This site on a DUF6985 domain-containing protein poses a mixed chemical problem: acidic loops lie alongside exposed hydrophobic side chains and a short polar stretch of helix. A binder has to accommodate the charges, cover the greasy patches and find partners for backbone groups. Here the binder is a nanobody, numbered sequentially along its chain. All the structures and binding outcomes below are computational predictions, not experimental measurements.

Target sequence: MSKVDKTIWGRKLQLKVIYDCFEDEKIAPSQEKALSSFLGDCPEVELSLASLKNYCEKHSAGKIKADDIDNVYKYVVPRSIFVMRKPKGAVALLCDFKFDIEHGIAIVFKDGRLESITTQNAVM

Starting nanobody: QVQLVESGGGLVQAGGSLRLSCAASGFTSGSLRSAWYRQAPGKEREWVAAIKGSGGDTKYADSVKGRFTISRDNAKNTVYLQMNSLKPEDTAVYYCYVLLRREYWGQGTQVTVSA

Here is the predicted structure of the unmutated complex.
Amino acid sequence: MSKVDKTIWGRKLQLKVIYDCFEDEKIAPSQEKALSSFLGDCPEVELSLASLKNYCEKHSAGKIKADDIDNVYKYVVPRSIFVMRKPKGAVALLCDFKFDIEHGIAIVFKDGRLESITTQNAVM
Amino acid sequence: QVQLVESGGGLVQAGGSLRLSCAASGFTSGSLRSAWYRQAPGKEREWVAAIKGSGGDTKYADSVKGRFTISRDNAKNTVYLQMNSLKPEDTAVYYCYVLLRREYWGQGTQVTVSA
Repeated sequence: MSKVDKTIWGRKLQLKVIYDCFEDEKIAPSQEKALSSFLGDCPEVELSLASLKNYCEKHSAGKIKADDIDNVYKYVVPRSIFVMRKPKGAVALLCDFKFDIEHGIAIVFKDGRLESITTQNAVM
Repeated sequence: QVQLVESGGGLVQAGGSLRLSCAASGFTSGSLRSAWYRQAPGKEREWVAAIKGSGGDTKYADSVKGRFTISRDNAKNTVYLQMNSLKPEDTAVYYCYVLLRREYWGQGTQVTVSA
């Protein structure tokens, strides 16, 4: 089981790395490149905070407002990096989510840009 | 709390067919990244087939390719394994597997194929 260190939203985390591979598949070169690029300088992770806060508000059933979120870790905790096989160049930051414990959050980055915020089962 | 319950196992003659079901309770939606594994007496557990949650791509172990089909009914939160042209070598306990936030395993269902 592979783990990596990455600072996300001001907190240093140890994240599991999960490759989107069938049991008998090797990790594709595009997956290695996508992970390496994401672990390098990826400023979109910090820029995604505004979108993530809006997602939190939308799924809170009116309990919180995006503008009132000082510490996103109260609601969202990254746990894993899912290295997607399709589309090429995509990784998903898989997070626990206070307002959906079962499905969590998947924050998808493609080629260093925020692509979507959705549930983990929608990506995996 | 998520639970996986396999059914559809049993005793069948060589050349016969069985359909295994894996009902996922405690999920509220969706297409789940799922697989089937099997373990014969005295052997290590082996992967049989898998289906991705997103996109629905499937893949099979060489030993079952062309004979087994994995499928999913998202409305029922159920994954299936259609097993055709069964051989005595397919005798095993079959386990359902789901990956979401963590790994989930069923308790298994026995399949016995008689000569």

Every mutation is in the binder. Each design is made from, and compared with, the template, meaning the best design so far.

Q: In CDR2, Ser54 hydrogen-bonds to the backbone of target Ala122 and rests on Val123. Lys59 lies against target Phe22, Asp24 and Glu25, forming a salt bridge with Asp24. What do Ser54Met and Lys59Val do?

A: The design ranks far worse and is dropped. The calculation cannot place it reliably. Both mutations swap polar groups for hydrophobic ones, but neither can be singled out.

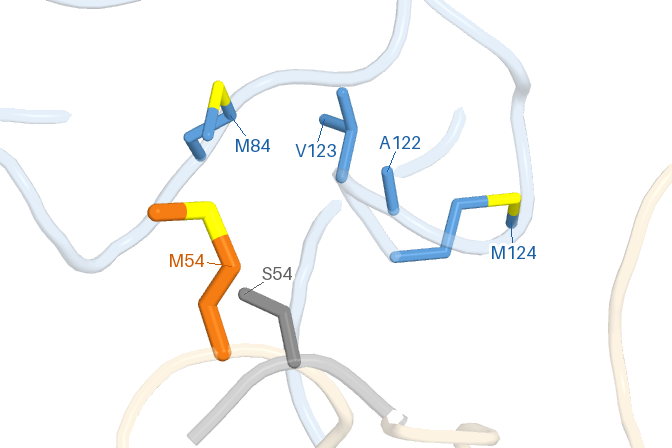
Ser54Met is shown near target Ala122, Val123 and Met124, with the old side chain gray, the new one orange and target residues blue. These views use one predicted model apiece and draw its polar contacts as dashes; only those that persist from model to model count as bonds in the text.

Q: Gly30 in CDR1 grazes target Asn121, and Lys59 pairs with target Asp24. How do Gly30Ser and Lys59Asn fare?

A: They are predicted to weaken binding, so the template stays. Ser30 makes no lasting contact, although binder Ser29 gains a hydrogen bond to target Asn121. Asn59 keeps target Phe22 and hydrogen-bonds to Asp24 but loses Glu25. These modest shifts do not identify a cause.

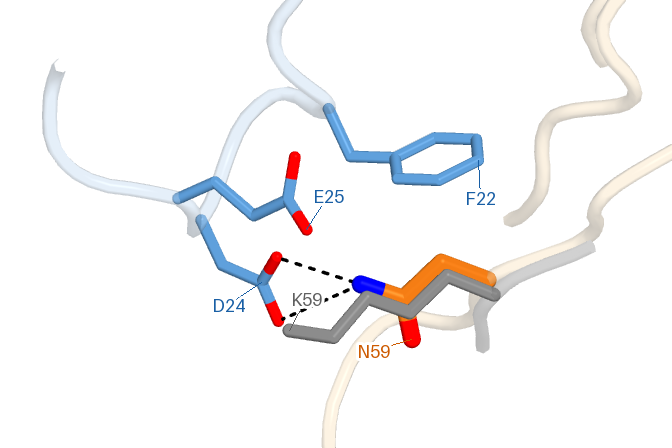
Lys59Asn is shown with target Phe22, Asp24 and Glu25.

Q: Lys52 in CDR2 lies against target Phe22 and forms a salt bridge with Asp20. Leu100 in CDR3 rests on target Gln120 and Asn121. What follows from Lys52Arg and Leu100Arg?

A: The calculation strongly disfavors the pair, and it is set aside. Arg52 keeps both partners and adds a salt bridge to target Glu25, but also comes close to the positive target Arg85. Arg100 loses Gln120. Repulsion or poorer packing may outweigh the added salt bridge.

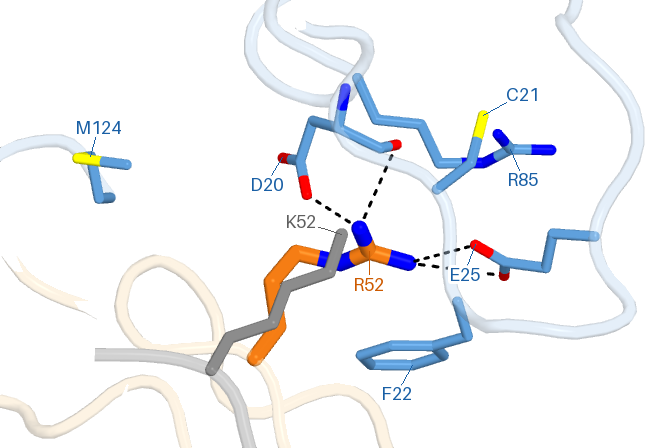
Lys52Arg is shown among target Asp20, Phe22, Glu25 and Arg85.

Q: Ser31 in CDR1 only brushes target Asn121, while Lys59 spans target Phe22, Asp24 and Glu25. What about Ser31Leu with Lys59Met?

A: Predicted binding is much worse, and the template is unchanged. No dependable pose emerges. Methionine offers nothing polar to the acidic loop, but the bulk of Leu31 could equally be responsible.

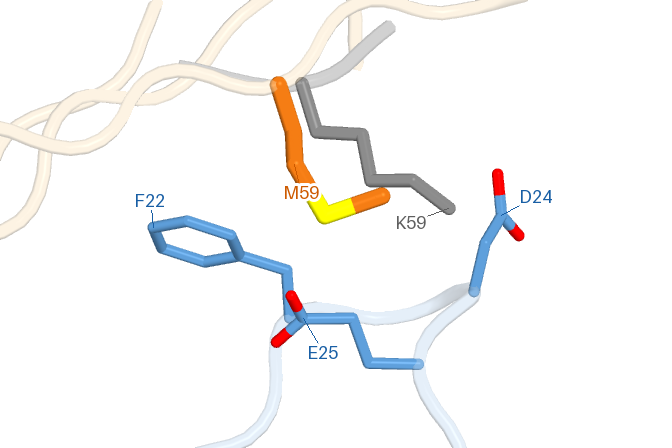
Lys59Met is shown beside target Phe22, Asp24 and Glu25.

Q: Thr58 in CDR2 skims target Phe22. Arg101 in CDR3 forms a salt bridge with target Asp96, lies against target Ile101 and hydrogen-bonds to its backbone. How do Thr58Phe and Arg101Tyr compare?

A: They rank far below the template and are discarded. Phe58 still only skims target Phe22. Tyr101 gives up the arginine's partners, instead touching target Arg79 and making a backbone hydrogen bond to Gln120. Binder Lys59 also loses target Glu25. Removing a positive charge from an acidic region is a plausible cost.

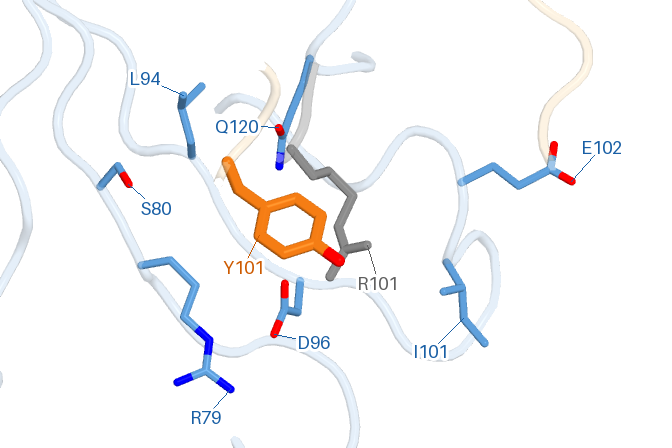
Arg101Tyr is shown with target Arg79, Asp96, Ile101 and Gln120.

Q: Asp57 in CDR2 touches target Phe22 and pairs with Lys86, while Arg101 pairs with target Asp96. What happens with Asp57Tyr and Arg101Phe?

A: The calculation predicts far weaker binding and settles on no pose, so neither is kept. Aromatic rings cannot supply either salt bridge, which may explain the result.

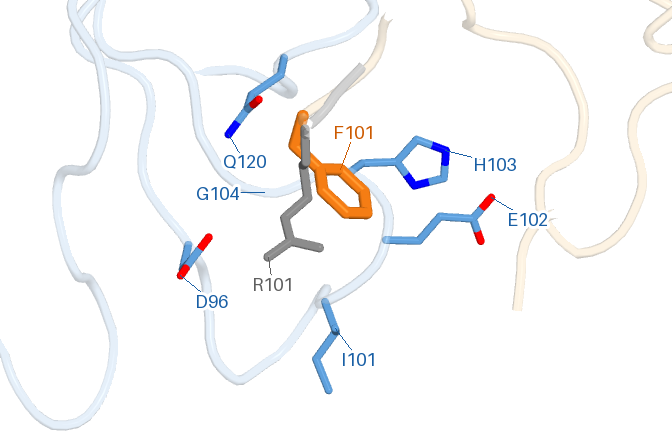
Arg101Phe is laid onto the template's pose, near target Asp96, Ile101 and Glu102.

Q: Ser29 in CDR1 grazes target His103, and Lys52 engages target Asp20 and Phe22. What is the effect of Ser29Thr and Lys52Asn?

A: This design is heavily disfavored, leaving the template in place. Its position on the target is uncertain. Asparagine lacks lysine's reach and charge, making it the likelier culprit, though Thr29 is not tested alone.

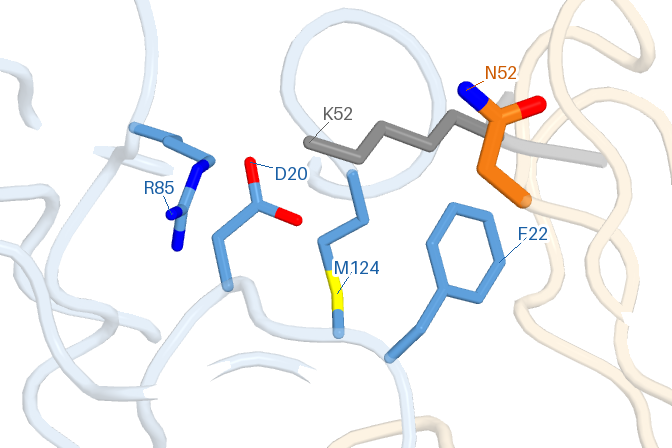
Lys52Asn is shown near target Asp20, Phe22 and Arg85.

Q: Ser29 lightly touches target His103, and Gly55 in CDR2 has no regular partner. What do Ser29Leu and Gly55Glu bring?

A: The design ranks better and becomes the template. Leu29 merely brushes target Asn121, and Glu55 makes no lasting contact. Elsewhere, binder Thr28 and Ser31 gain hydrogen bonds to target Asn121, and Leu32 settles on target Met124. Binder Arg33 loses its salt bridge to target Asp20, and both it and Gly53 lose hydrogen bonds to the Met124 backbone. The benefit seems indirect, perhaps a reseating of CDR1.

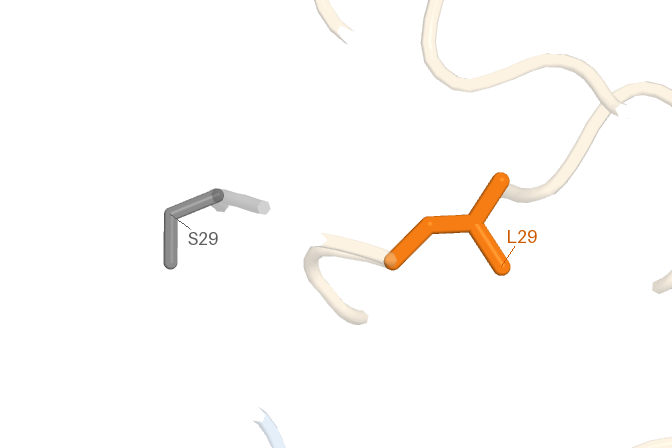
Ser29Leu is shown with the old binder laid onto the new pose, and no target residue is close enough to draw.

Q: Ser54 now has no steady partner, while Lys59 still contacts target Phe22, Asp24 and Glu25. What comes of Ser54Ala and Lys59Asp?

A: The pair is predicted to strengthen binding, and both are carried forward. Ala54 stays clear of the target. Asp59 keeps target Phe22 but puts a negative charge near Asp24. Binder Arg101 gains packing on target Ile101 and Glu102, while binder Ser31 loses a hydrogen bond to target Asn121 and Tyr37 loses packing on target Glu23. The local contacts do not explain the gain, but the salt bridge at position 59 is evidently dispensable in this design.

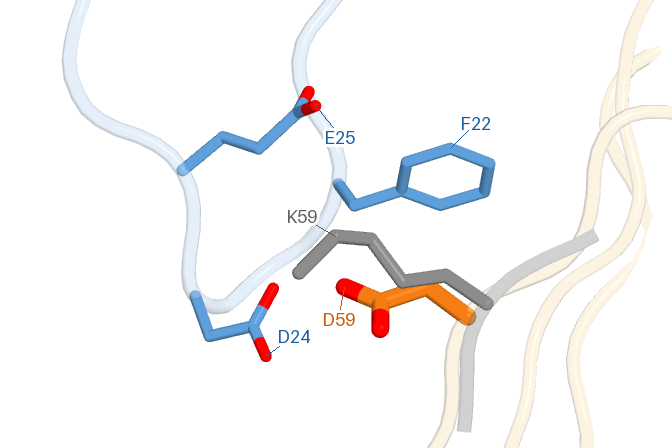
Lys59Asp is shown facing target Phe22, Asp24 and Glu25.

Q: Leu29 brushes target Asn121, and Lys52 holds target Asp20 and Phe22. How do Leu29His and Lys52His perform?

A: They rank far worse, without a trustworthy pose, and are not retained. Histidine is shorter than lysine and mostly neutral, so it probably pairs poorly with target Asp20. His29 may also contribute.

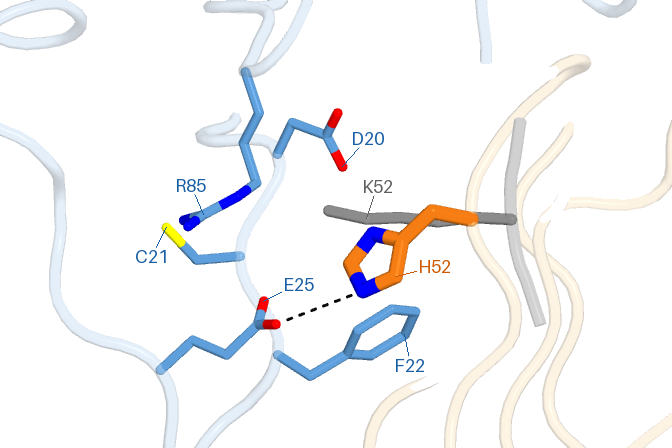
Lys52His is shown with target Asp20, Phe22 and Glu25.

Q: Leu29 has only slight contact with target Asn121, and Asp59 sits on target Phe22 near Asp24. What if Leu29Ser and Asp59Lys restore the starting residues?

A: The result is predicted to bind worse, so Leu29 and Asp59 stay. Ser29 grazes target His103 and Asn121, and Lys59 recovers its salt bridge to target Asp24. Binder Arg33 regains target Asp20 and Met124, and Ser31 regains a hydrogen bond to target Asn121. However, binder Thr28 and Leu32 lose their backbone hydrogen bonds to Asn121. That backbone pairing may be worth more than the recovered salt bridges.

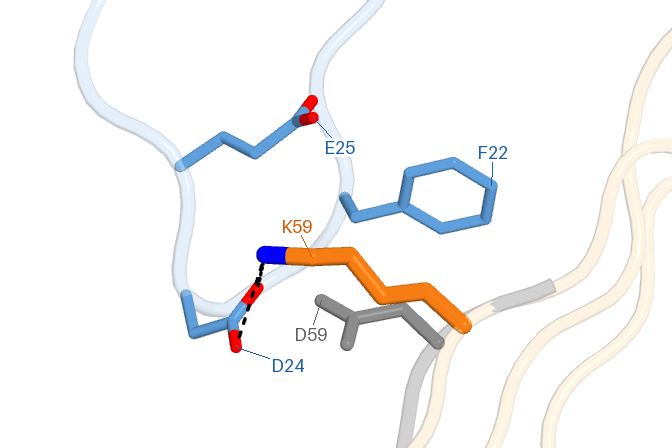
Asp59Lys is shown next to target Phe22, Asp24 and Glu25.

Q: Gly30 skims target Asn121, and Leu99 in CDR3 rests on target Ile18 and Met124. What do Gly30Asn and Leu99Tyr change?

A: The calculation favors this design, making it the new template. Asn30 lies against target Asn121 and Ala122. Tyr99 keeps both hydrophobic partners and hydrogen-bonds to target Lys16, while binder Arg101 gains a hydrogen bond to the target Glu102 backbone. A ring with a polar tip seems suited to a greasy patch edged by lysine, though Asn30 may share the credit.

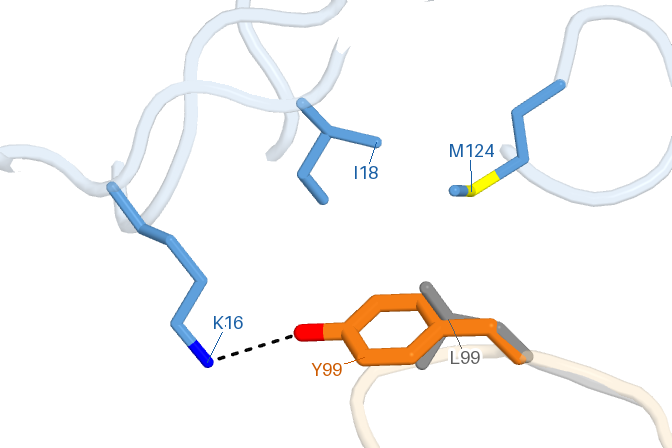
Leu99Tyr is shown with target Lys16, Ile18 and Met124.

Q: Gly26 in CDR1 grazes target Glu102, and Leu100 lies on target Gln120 and Asn121. How do Gly26Ala and Leu100Val rank?

A: They rank worse and are left behind. Ala26 remains peripheral, and Val100 only brushes target Gln120, Asn121 and Met124. Binder Asp57 gains packing on target Phe22, but binder Arg101 loses it on target Ile101. Valine is probably too short to fill leucine's place.

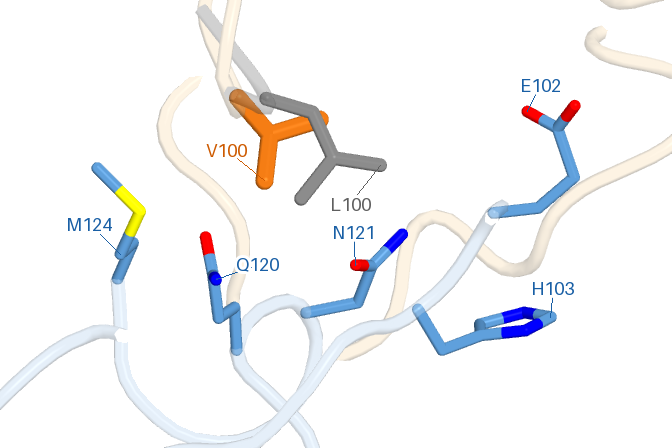
Leu100Val is shown near target Gln120, Asn121 and Met124.

Q: Leu32 in CDR1 pairs with the backbone of target Asn121 and packs against Asn121 and Met124. Tyr99 covers target Ile18 and Met124 and hydrogen-bonds to Lys16. What follows from Leu32Met and Tyr99Arg?

A: Binding is predicted to weaken greatly, and the template stands. Met32 keeps target Asn121 but loses Met124. Arg99 keeps its packing but not the bond to target Lys16, whose charge it shares. Binder Asn30 and Ser31 stop packing on target Ala122, although Ser31 now hydrogen-bonds to its backbone, and binder Arg101 loses its bond to the target Glu102 backbone. A poorer fit around the hydrophobic patch is a likely reason.

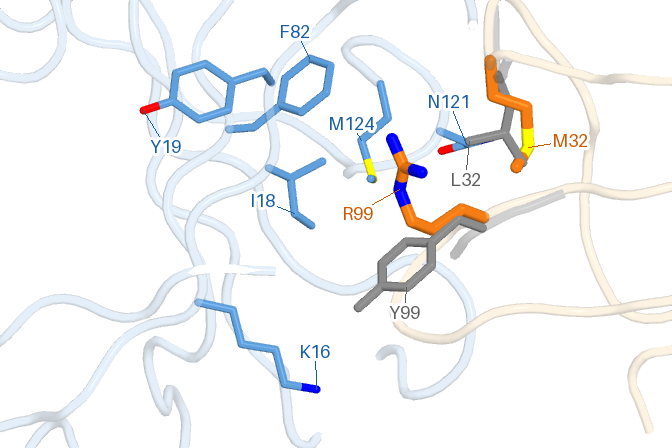
Tyr99Arg and Leu32Met are shown with target Lys16, Ile18, Asn121 and Met124.

Q: Ser31 pairs with the backbone of target Asn121 and touches Ala122, while Lys52 engages target Asp20 and Phe22. What do Ser31Asp and Lys52Ser do?

A: The design is strongly disfavored and goes no further. The calculation finds no convincing placement. Serine cannot replace lysine's salt bridge, and Asp31 adds negative charge near an acidic surface, so either could hurt.

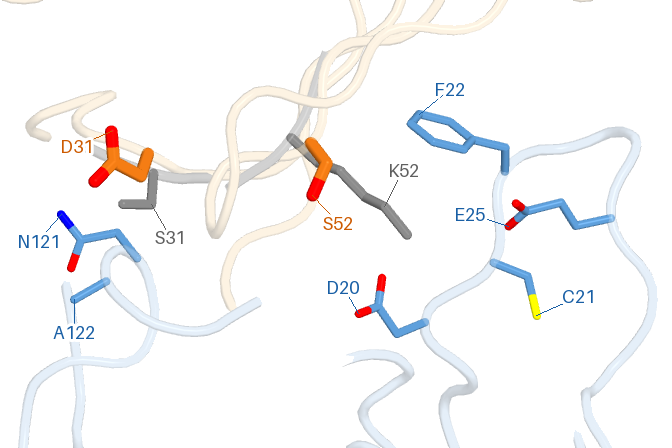
Ser31Asp and Lys52Ser are laid onto the template's pose, near target Asp20, Phe22, Asn121 and Ala122.

Q: Ala50 in CDR2 touches target Phe22. Arg101 lies against target Ile101 and Glu102, hydrogen-bonds to their backbones and forms a salt bridge with Glu102. How do Ala50Trp and Arg101Trp fare?

A: They are predicted to bind far worse, with no reliable pose, and are dropped. Trp50 may crowd target Phe22, while Trp101 removes the charge that complements target Glu102.

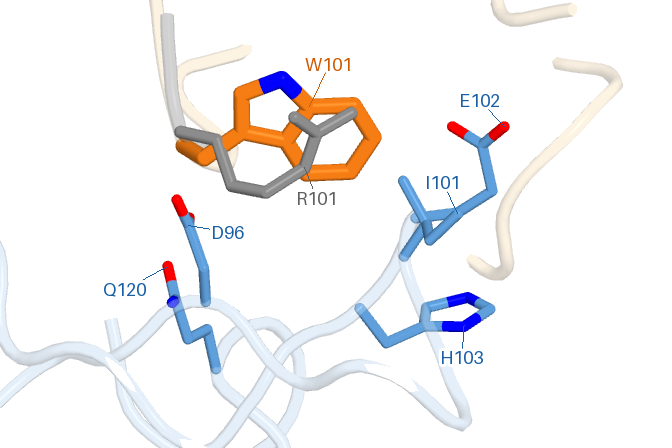
Arg101Trp is laid onto the template's pose, beside target Ile101, Glu102 and His103.

The best design overall carries Ser29Leu, Gly30Asn, Ser54Ala, Gly55Glu, Lys59Asp and Leu99Tyr. It ranks far better than the starting nanobody, and its interface is predicted with confidence.

Final nanobody: QVQLVESGGGLVQAGGSLRLSCAASGFTLNSLRSAWYRQAPGKEREWVAAIKGAEGDTDYADSVKGRFTISRDNAKNTVYLQMNSLKPEDTAVYYCYVYLRREYWGQGTQVTVSA

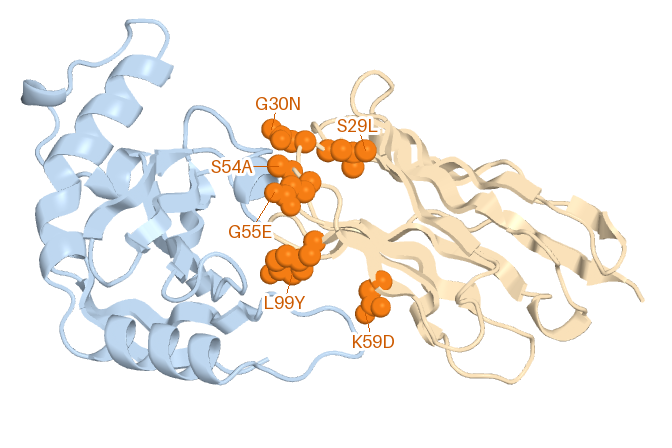
The final complex is shown with the target pale blue, the binder pale orange and the side chains that differ from the start as orange spheres.

The predictions favor a CDR1 whose backbone follows the target's, with binder Thr28, Ser31 and Leu32 hydrogen-bonding to target Asn121, Arg33 bonding to target Met124, and Asn30 packed alongside. They favor binder Leu32 and the polar-tipped ring of Tyr99 over target Met124, with Tyr99 also reaching target Ile18 and Lys16, and a full-length Leu100 against target Gln120 and Asn121.

At the acidic loops, they favor binder Lys52 for target Asp20 and binder Arg101 for target Glu102. The final model also keeps a small Ala50 against target Phe22, Asp57 paired with target Lys86, and framework Tyr37 and Trp47 at target Glu23. Leu29 and Asp59 are favored in combination with other mutations, for reasons their own contacts do not reveal.

The calculation argues against replacing Lys52, even with arginine, and against aromatic rings at 101, arginine at 99 or 100, valine at 100, leucine or aspartate at 31, and hydrophobic residues at 59. Since every design changes two positions, these preferences are inferences, and they are best supported at 52 and 101, where varied replacements all rank far worse.